Shaping a minibinder for a Wallemia SET domain protein

The target is a SET domain-containing protein from the fungus Wallemia, possibly just one domain of it.

Target sequence: MTIEISATHPQPTHPGLIRVVKCPGEYMSYAVADRDIEKNQVLSYLDKATLAKNAYTSVQVSPTEHIELNSDLVYINHSCEPNVAFVVGIGGGVHDYYLKSLKNISKGEALEFFYPSTEYSMSQPFKCLCNTKSCLGEIKGAESIDKDTLNQFPLNDHIKLLKSL

Starting minibinder, 83 residues: NEMREMMRELIEDLAEFARENGLTKIASLLERMLESGNYYFSEEFQELIHDEGREYIGDFKRIMRKYGMRLASGQKNPPVELN

Predicted starting complex, target first:
């Protein structure tokens, strides 16, 4: 059975910042830094993002709302020790949302964010392969993570609200 | 072509490592990919790495890196086929 990609966008969307590495398979592709990046920098606003229904590609931005990124940012995968974060649900709307670095990142290094920092309850939990000391094993969203553990990660406001943090 | 040849070599190295370490489910999956010529890493591959290959995740990542690739923890990006 051939799976058609129903939502594609012109590529590249972030030349000089992100390079997408396509790998044959399901969920195997990833984004790497296309230059050296200093920590605590705004890397990109989510200029192409649109409000959307929850889908596997979407990013949760409030207790009830989701967006589609509509860009190569969708290739930023999960790590339990992330080097970037989405900052969402702020300001006057989607045009104020952005991706920021959490660490110094070398060119060629994979860009990864902590999925529960935006996702409260994932419909498609998965077994994490990050192999970090902080690895949580299975990633189901913030709902399933105890408050003390969750509070050690960068979190968006809607996650803090839903977890009573 | 160069991409298919690289993928074949990668899958062969992964399979040899899996066999050498008694990871029979992983080895069987990879050998079926080699036999079919369908070099497509299904979600089953990631699940087997996490389960059977749990203590070897770092080694699988290291092998993938030899070919300029990374073993990611993704759930949000679209599937890709080699053609």

The site is mostly loops, notably target residues Lys22 to Ser29 and Gln124 to Asn131. Every structure and outcome here reflects a computed view of the interface, not a laboratory measurement. Each candidate is made from the running best and compared with it.

Does aspartate in place of the binder's Glu81 make it less effective at binding? Yes, it is predicted to be less effective, so glutamate stays. Glutamate grazes the target's Met1, Thr2 and Ile3, while the shorter aspartate holds no steady contact. Such faint contacts explain little.

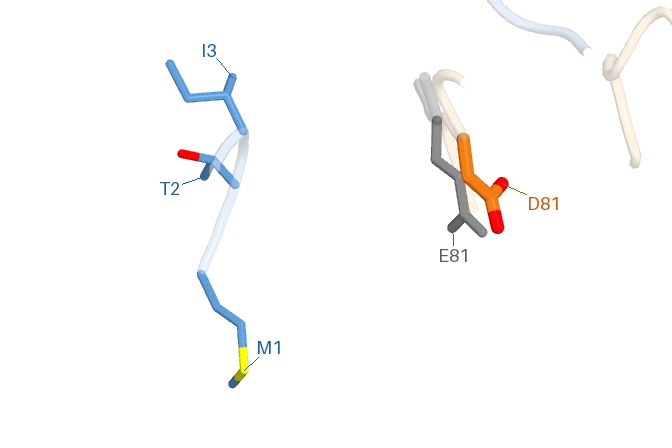
Aspartate replaces binder Glu81 near target Met1, Thr2 and Ile3, with the old side chain gray, the new one orange and target residues blue. Here and below, any dashes link polar atoms that lie close in one sampled model; the discussion ignores those that don't recur across predictions.

True or false: arginine in place of the binder's Tyr39 strengthens binding? False; predicted binding gets weaker, so tyrosine stays. Either residue at this loop position only brushes target Pro24, leaving the loss unexplained.

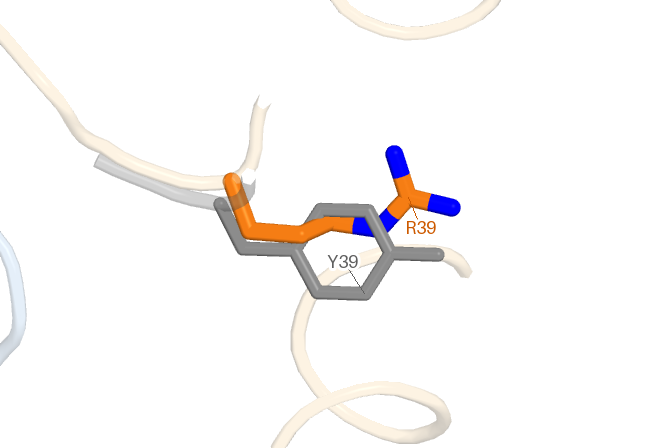
Arginine replaces binder Tyr39, with no target residue near enough to draw.

Can you tell whether phenylalanine in place of binder Tyr40, with tryptophan in place of Gly68, improves or worsens binding? The pair greatly worsens predicted binding and is dropped. Both positions lie in loops, where Tyr40 rests against target Gly25 and Glu26, and Gly68 skims target Tyr30. The candidate cannot be placed reliably on the target, and neither change can be blamed alone.

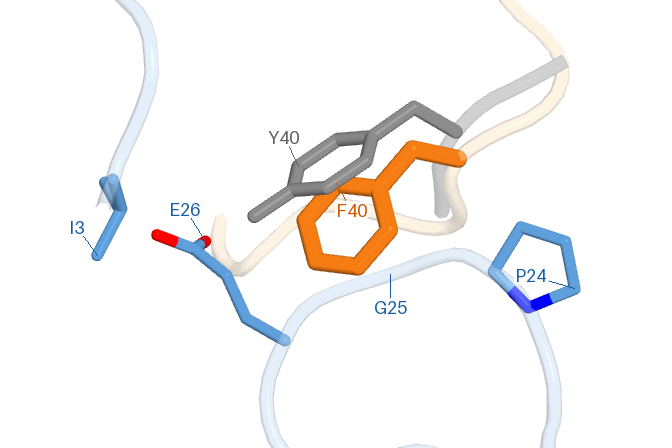
Phenylalanine replaces binder Tyr40, overlaid on the earlier pose beside target Pro24, Gly25 and Glu26.

What does aspartate in place of the binder's Asn77, in its long closing loop, do to complex formation? It is predicted to disfavour it, so asparagine stays. Packing against target Tyr27, Ser29 and Tyr75 survives, and a hydrogen bond to the Met28 backbone appears, but the bond to the target's own Asn77 goes. The site may prefer a neutral amide, which can donate hydrogen bonds as well as accept them.

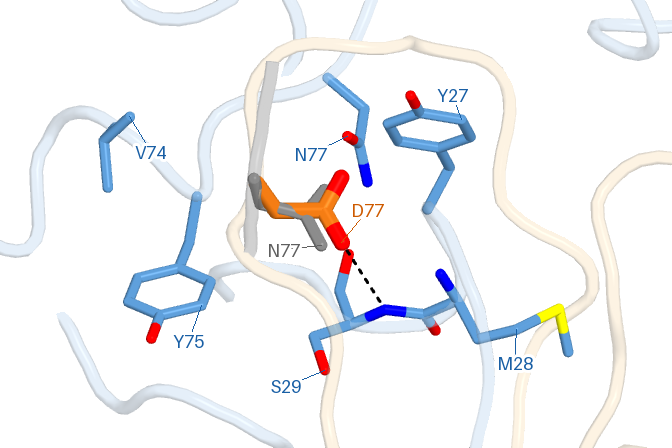
Aspartate replaces binder Asn77 among target Tyr27, Met28, Ser29, Tyr75 and Asn77.

With arginine in place of binder Phe41 and valine in place of Arg70, which way does binding move? Sharply downward in the prediction, so neither loop change is kept. Phe41 lies against target Met28 and pairs its backbone with Pro24 and Glu26. Arg70 leans on target Tyr30 and Ala110 and hydrogen-bonds to Tyr30 and the Gly108 backbone. The candidate has no trustworthy pose, and the damage could come from either change or both.

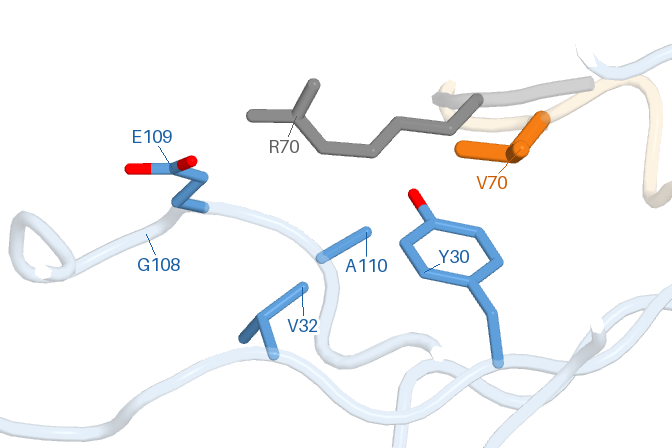
Valine replaces binder Arg70, shown with target Tyr30, Gly108 and Ala110.

Does glutamine in place of binder Gly74 render the design less effective? Yes, far less effective in the model, so glycine stays. Glycine lightly touches target Tyr27, Asn77 and Tyr115, whereas glutamine presses against Tyr27 and Phe126. The added packing does not explain the decline; perhaps this binder loop needs a bend that glycine adopts more easily.

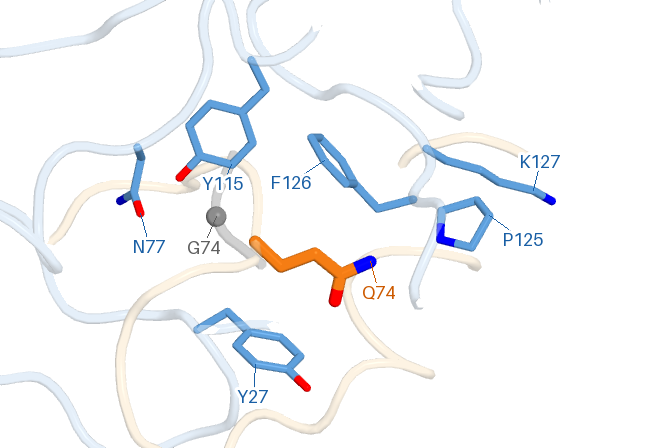
Glutamine replaces binder Gly74 near target Tyr27, Asn77, Tyr115 and Phe126.

True or false: phenylalanine in place of His50, in the binder's third helix, strengthens binding? False; predicted binding is essentially unchanged, and the running best stands. Both rings lie against target Lys127 and Leu129. Phenylalanine also reaches Gly137, with no evident benefit.

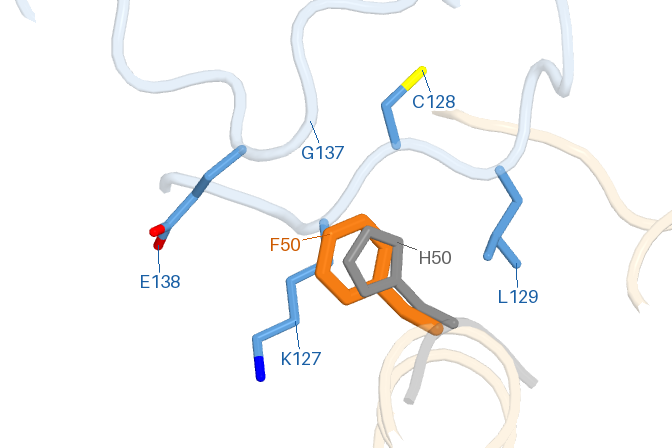
Phenylalanine replaces binder His50 beside target Lys127, Leu129 and Gly137.

Does phenylalanine in place of the binder's loop residue Gln75 improve or worsen binding? It worsens computed binding and is set aside. Contact with target Tyr27 and Phe126 remains, but contact with Gln124 is lost. Despite its aromatic neighbours, this position may suit a flexible, polar side chain better than a rigid ring.

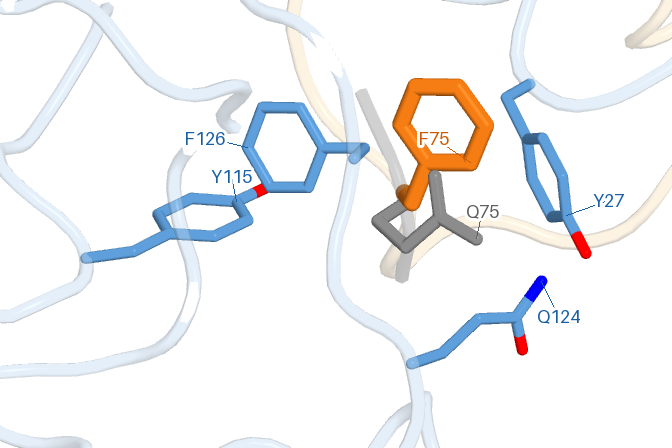
Phenylalanine replaces binder Gln75 near target Tyr27, Gln124 and Phe126.

What would you expect arginine in place of Glu43, in the binder's third helix, to do to complex formation? Formation is predicted to be favoured, and this candidate becomes the running best. Glutamate puts a negative charge close to the target's negative Glu26. Arginine keeps the backbone hydrogen bond to that residue and adds bonds to target Gln124 and the Pro125 backbone. Relief of the repulsion probably helps, as may the new bonds.

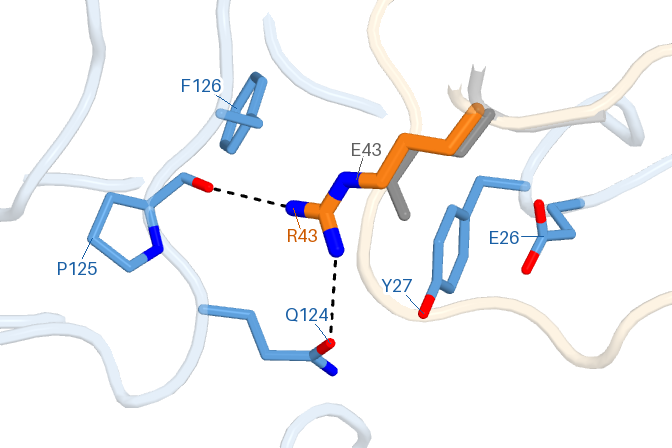
Arginine replaces binder Glu43 near target Glu26, Gln124 and Pro125.

With threonine in place of binder Val80, in which direction does binding go? In neither, by the prediction, so valine stays. The similarly sized threonine keeps this loop's backbone pairing with target Gly25 and its packing against Cys23 and Pro24. It trades contact with Lys22 for a hydrogen bond to Ser29, apparently an even exchange.

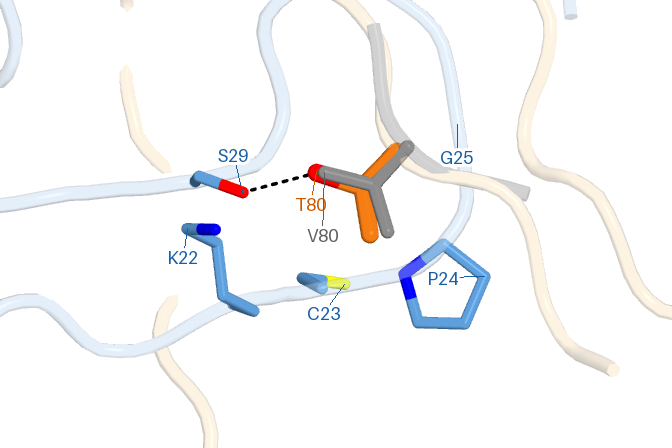
Threonine replaces binder Val80 beside target Lys22 to Gly25 and Ser29.

Do aspartate in place of binder Gly68 and isoleucine in place of Lys76 make binding less effective? Yes, it is predicted to be much less effective, and both are discarded. Position 68 keeps a backbone hydrogen bond to target Tyr30. Lysine forms a salt bridge with target Glu119 and a hydrogen bond to the Ser58 backbone, while isoleucine merely sits against Val74 and Tyr115. Losing those polar links is a plausible cause, though neither change is tested alone.

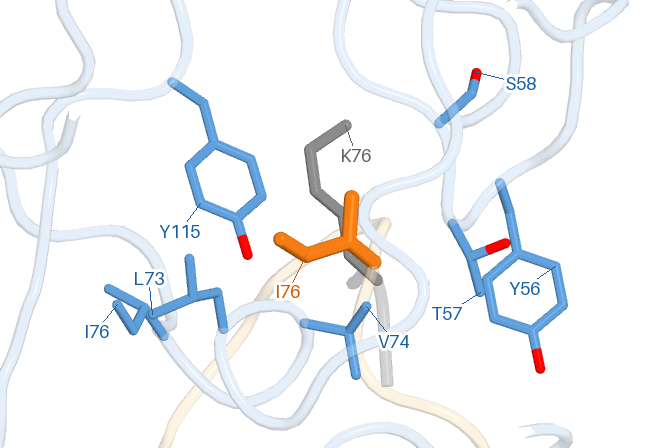
Isoleucine replaces binder Lys76 among target Thr57, Ser58, Val74 and Tyr115.

True or false: tryptophan in place of binder His50, with arginine in place of Gln75, strengthens binding? True, modelled binding improves, and both join Arg43 in the running best. Tryptophan covers target Lys127, Leu129 and Gly137, as phenylalanine does, but also hydrogen-bonds to the Cys128 backbone. Arginine stays against target Tyr27 and Phe126, loses Gln124, and bonds through its backbone to Tyr115. The gain may come from either change or both.

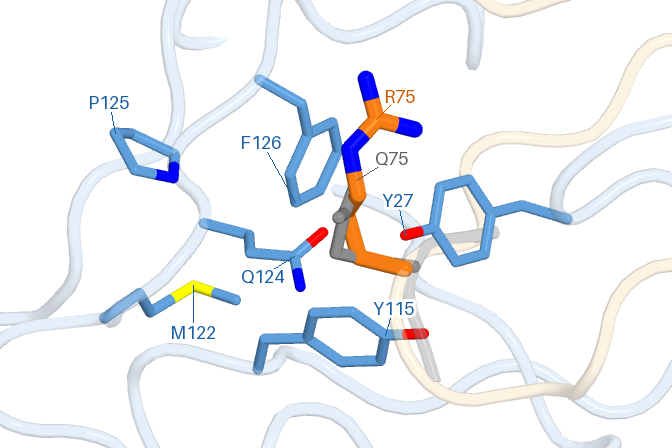
Arginine replaces binder Gln75 near target Tyr27, Tyr115, Gln124 and Phe126.

Can you say whether glutamine in place of binder Phe41 improves or worsens binding? It worsens predicted binding greatly, so phenylalanine stays. The packing against target Met28 and the backbone pairing with Glu26 both vanish, leaving glutamine without a lasting contact. The hydrophobic ring probably anchors this stretch of the binder against the target loop.

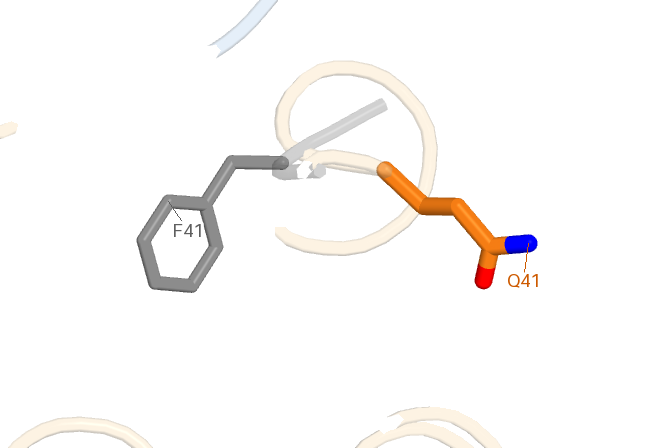
Glutamine replaces binder Phe41, with the old binder overlaid on the new pose and no target residue near enough to draw.

How does tyrosine in place of binder Glu81 affect complex formation? It is predicted to leave it unaffected, and the change is not carried forward. Glutamate here only grazes target Ile3 and Glu4, while tyrosine rests against Glu4 and hydrogen-bonds to it. Extra contact evidently need not improve the prediction.

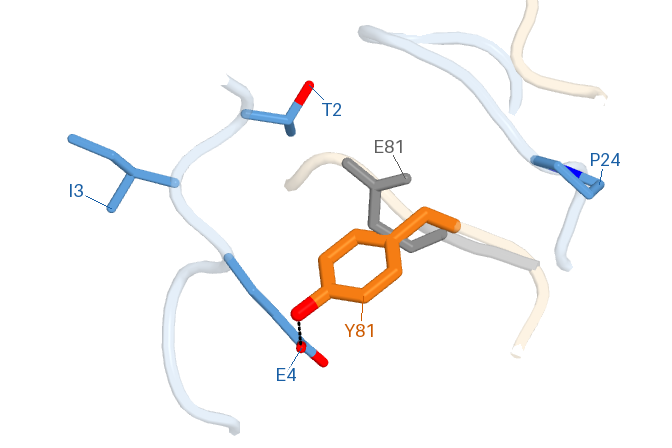
Tyrosine replaces binder Glu81 near target Ile3, Glu4 and Pro24.

With asparagine in place of binder Tyr40, which way does binding move? Upward: predicted binding improves, giving a new running best. Tyrosine lies across target Gly25 and Glu26, whereas the smaller asparagine settles against Pro24. Binder Phe41 gains a backbone pairing with target Pro24, and binder Gln46 meets target Met28 and shifts its hydrogen bond from the backbone of Glu26 to that of Tyr27. The smaller residue may let the loop seat better, though some of these gains also appear with tyrosine at 81, to no benefit.

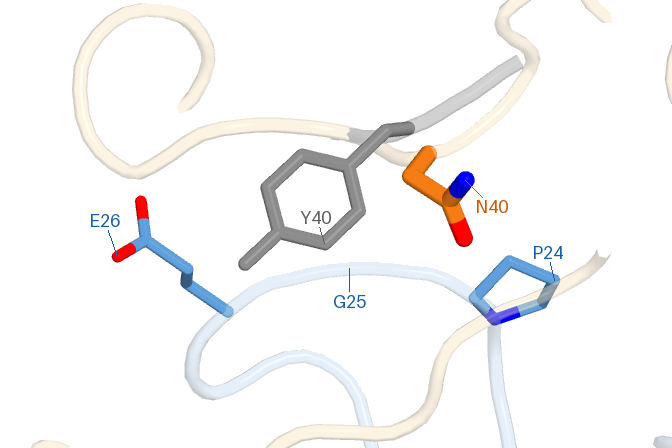
Asparagine replaces binder Tyr40 beside target Pro24, Gly25 and Glu26.

The best design overall carries Asn40, Arg43, Trp50 and Arg75. It is predicted to bind far better than the start, with a confidently modelled interface.

Final sequence: NEMREMMRELIEDLAEFARENGLTKIASLLERMLESGNYNFSREFQELIWDEGREYIGDFKRIMRKYGMRLASGRKNPPVELN

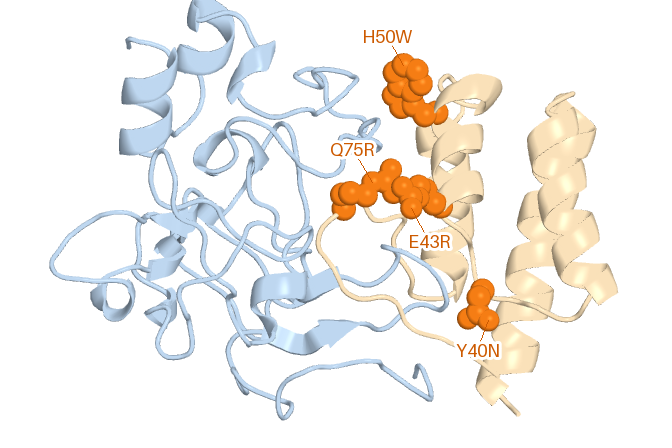
The final complex shows the target in pale blue and the binder in pale orange, with the side chains that differ from the start as orange spheres.

So what does this target want from a binder? Along the target loop from Lys22 to Ser29, the predictions favour backbone pairing from binder positions 41 and 80, a hydrophobic ring at 41 against target Met28, neutral amides at 40 and 77, and arginine at 43 near target Glu26. Across the site, they favour binder Trp50 on target Lys127 and Leu129 together with binder Arg75 on target Tyr27 and Phe126. They also support keeping binder Arg70 against target Tyr30 and binder Lys76 paired with target Glu119, although each is changed only alongside another residue.

The predictions argue against acidic side chains at binder positions 43 and 77, glutamine in place of Phe41 or Gly74, and phenylalanine at 75. For less clear reasons, they also disfavour arginine at 39 and aspartate at 81.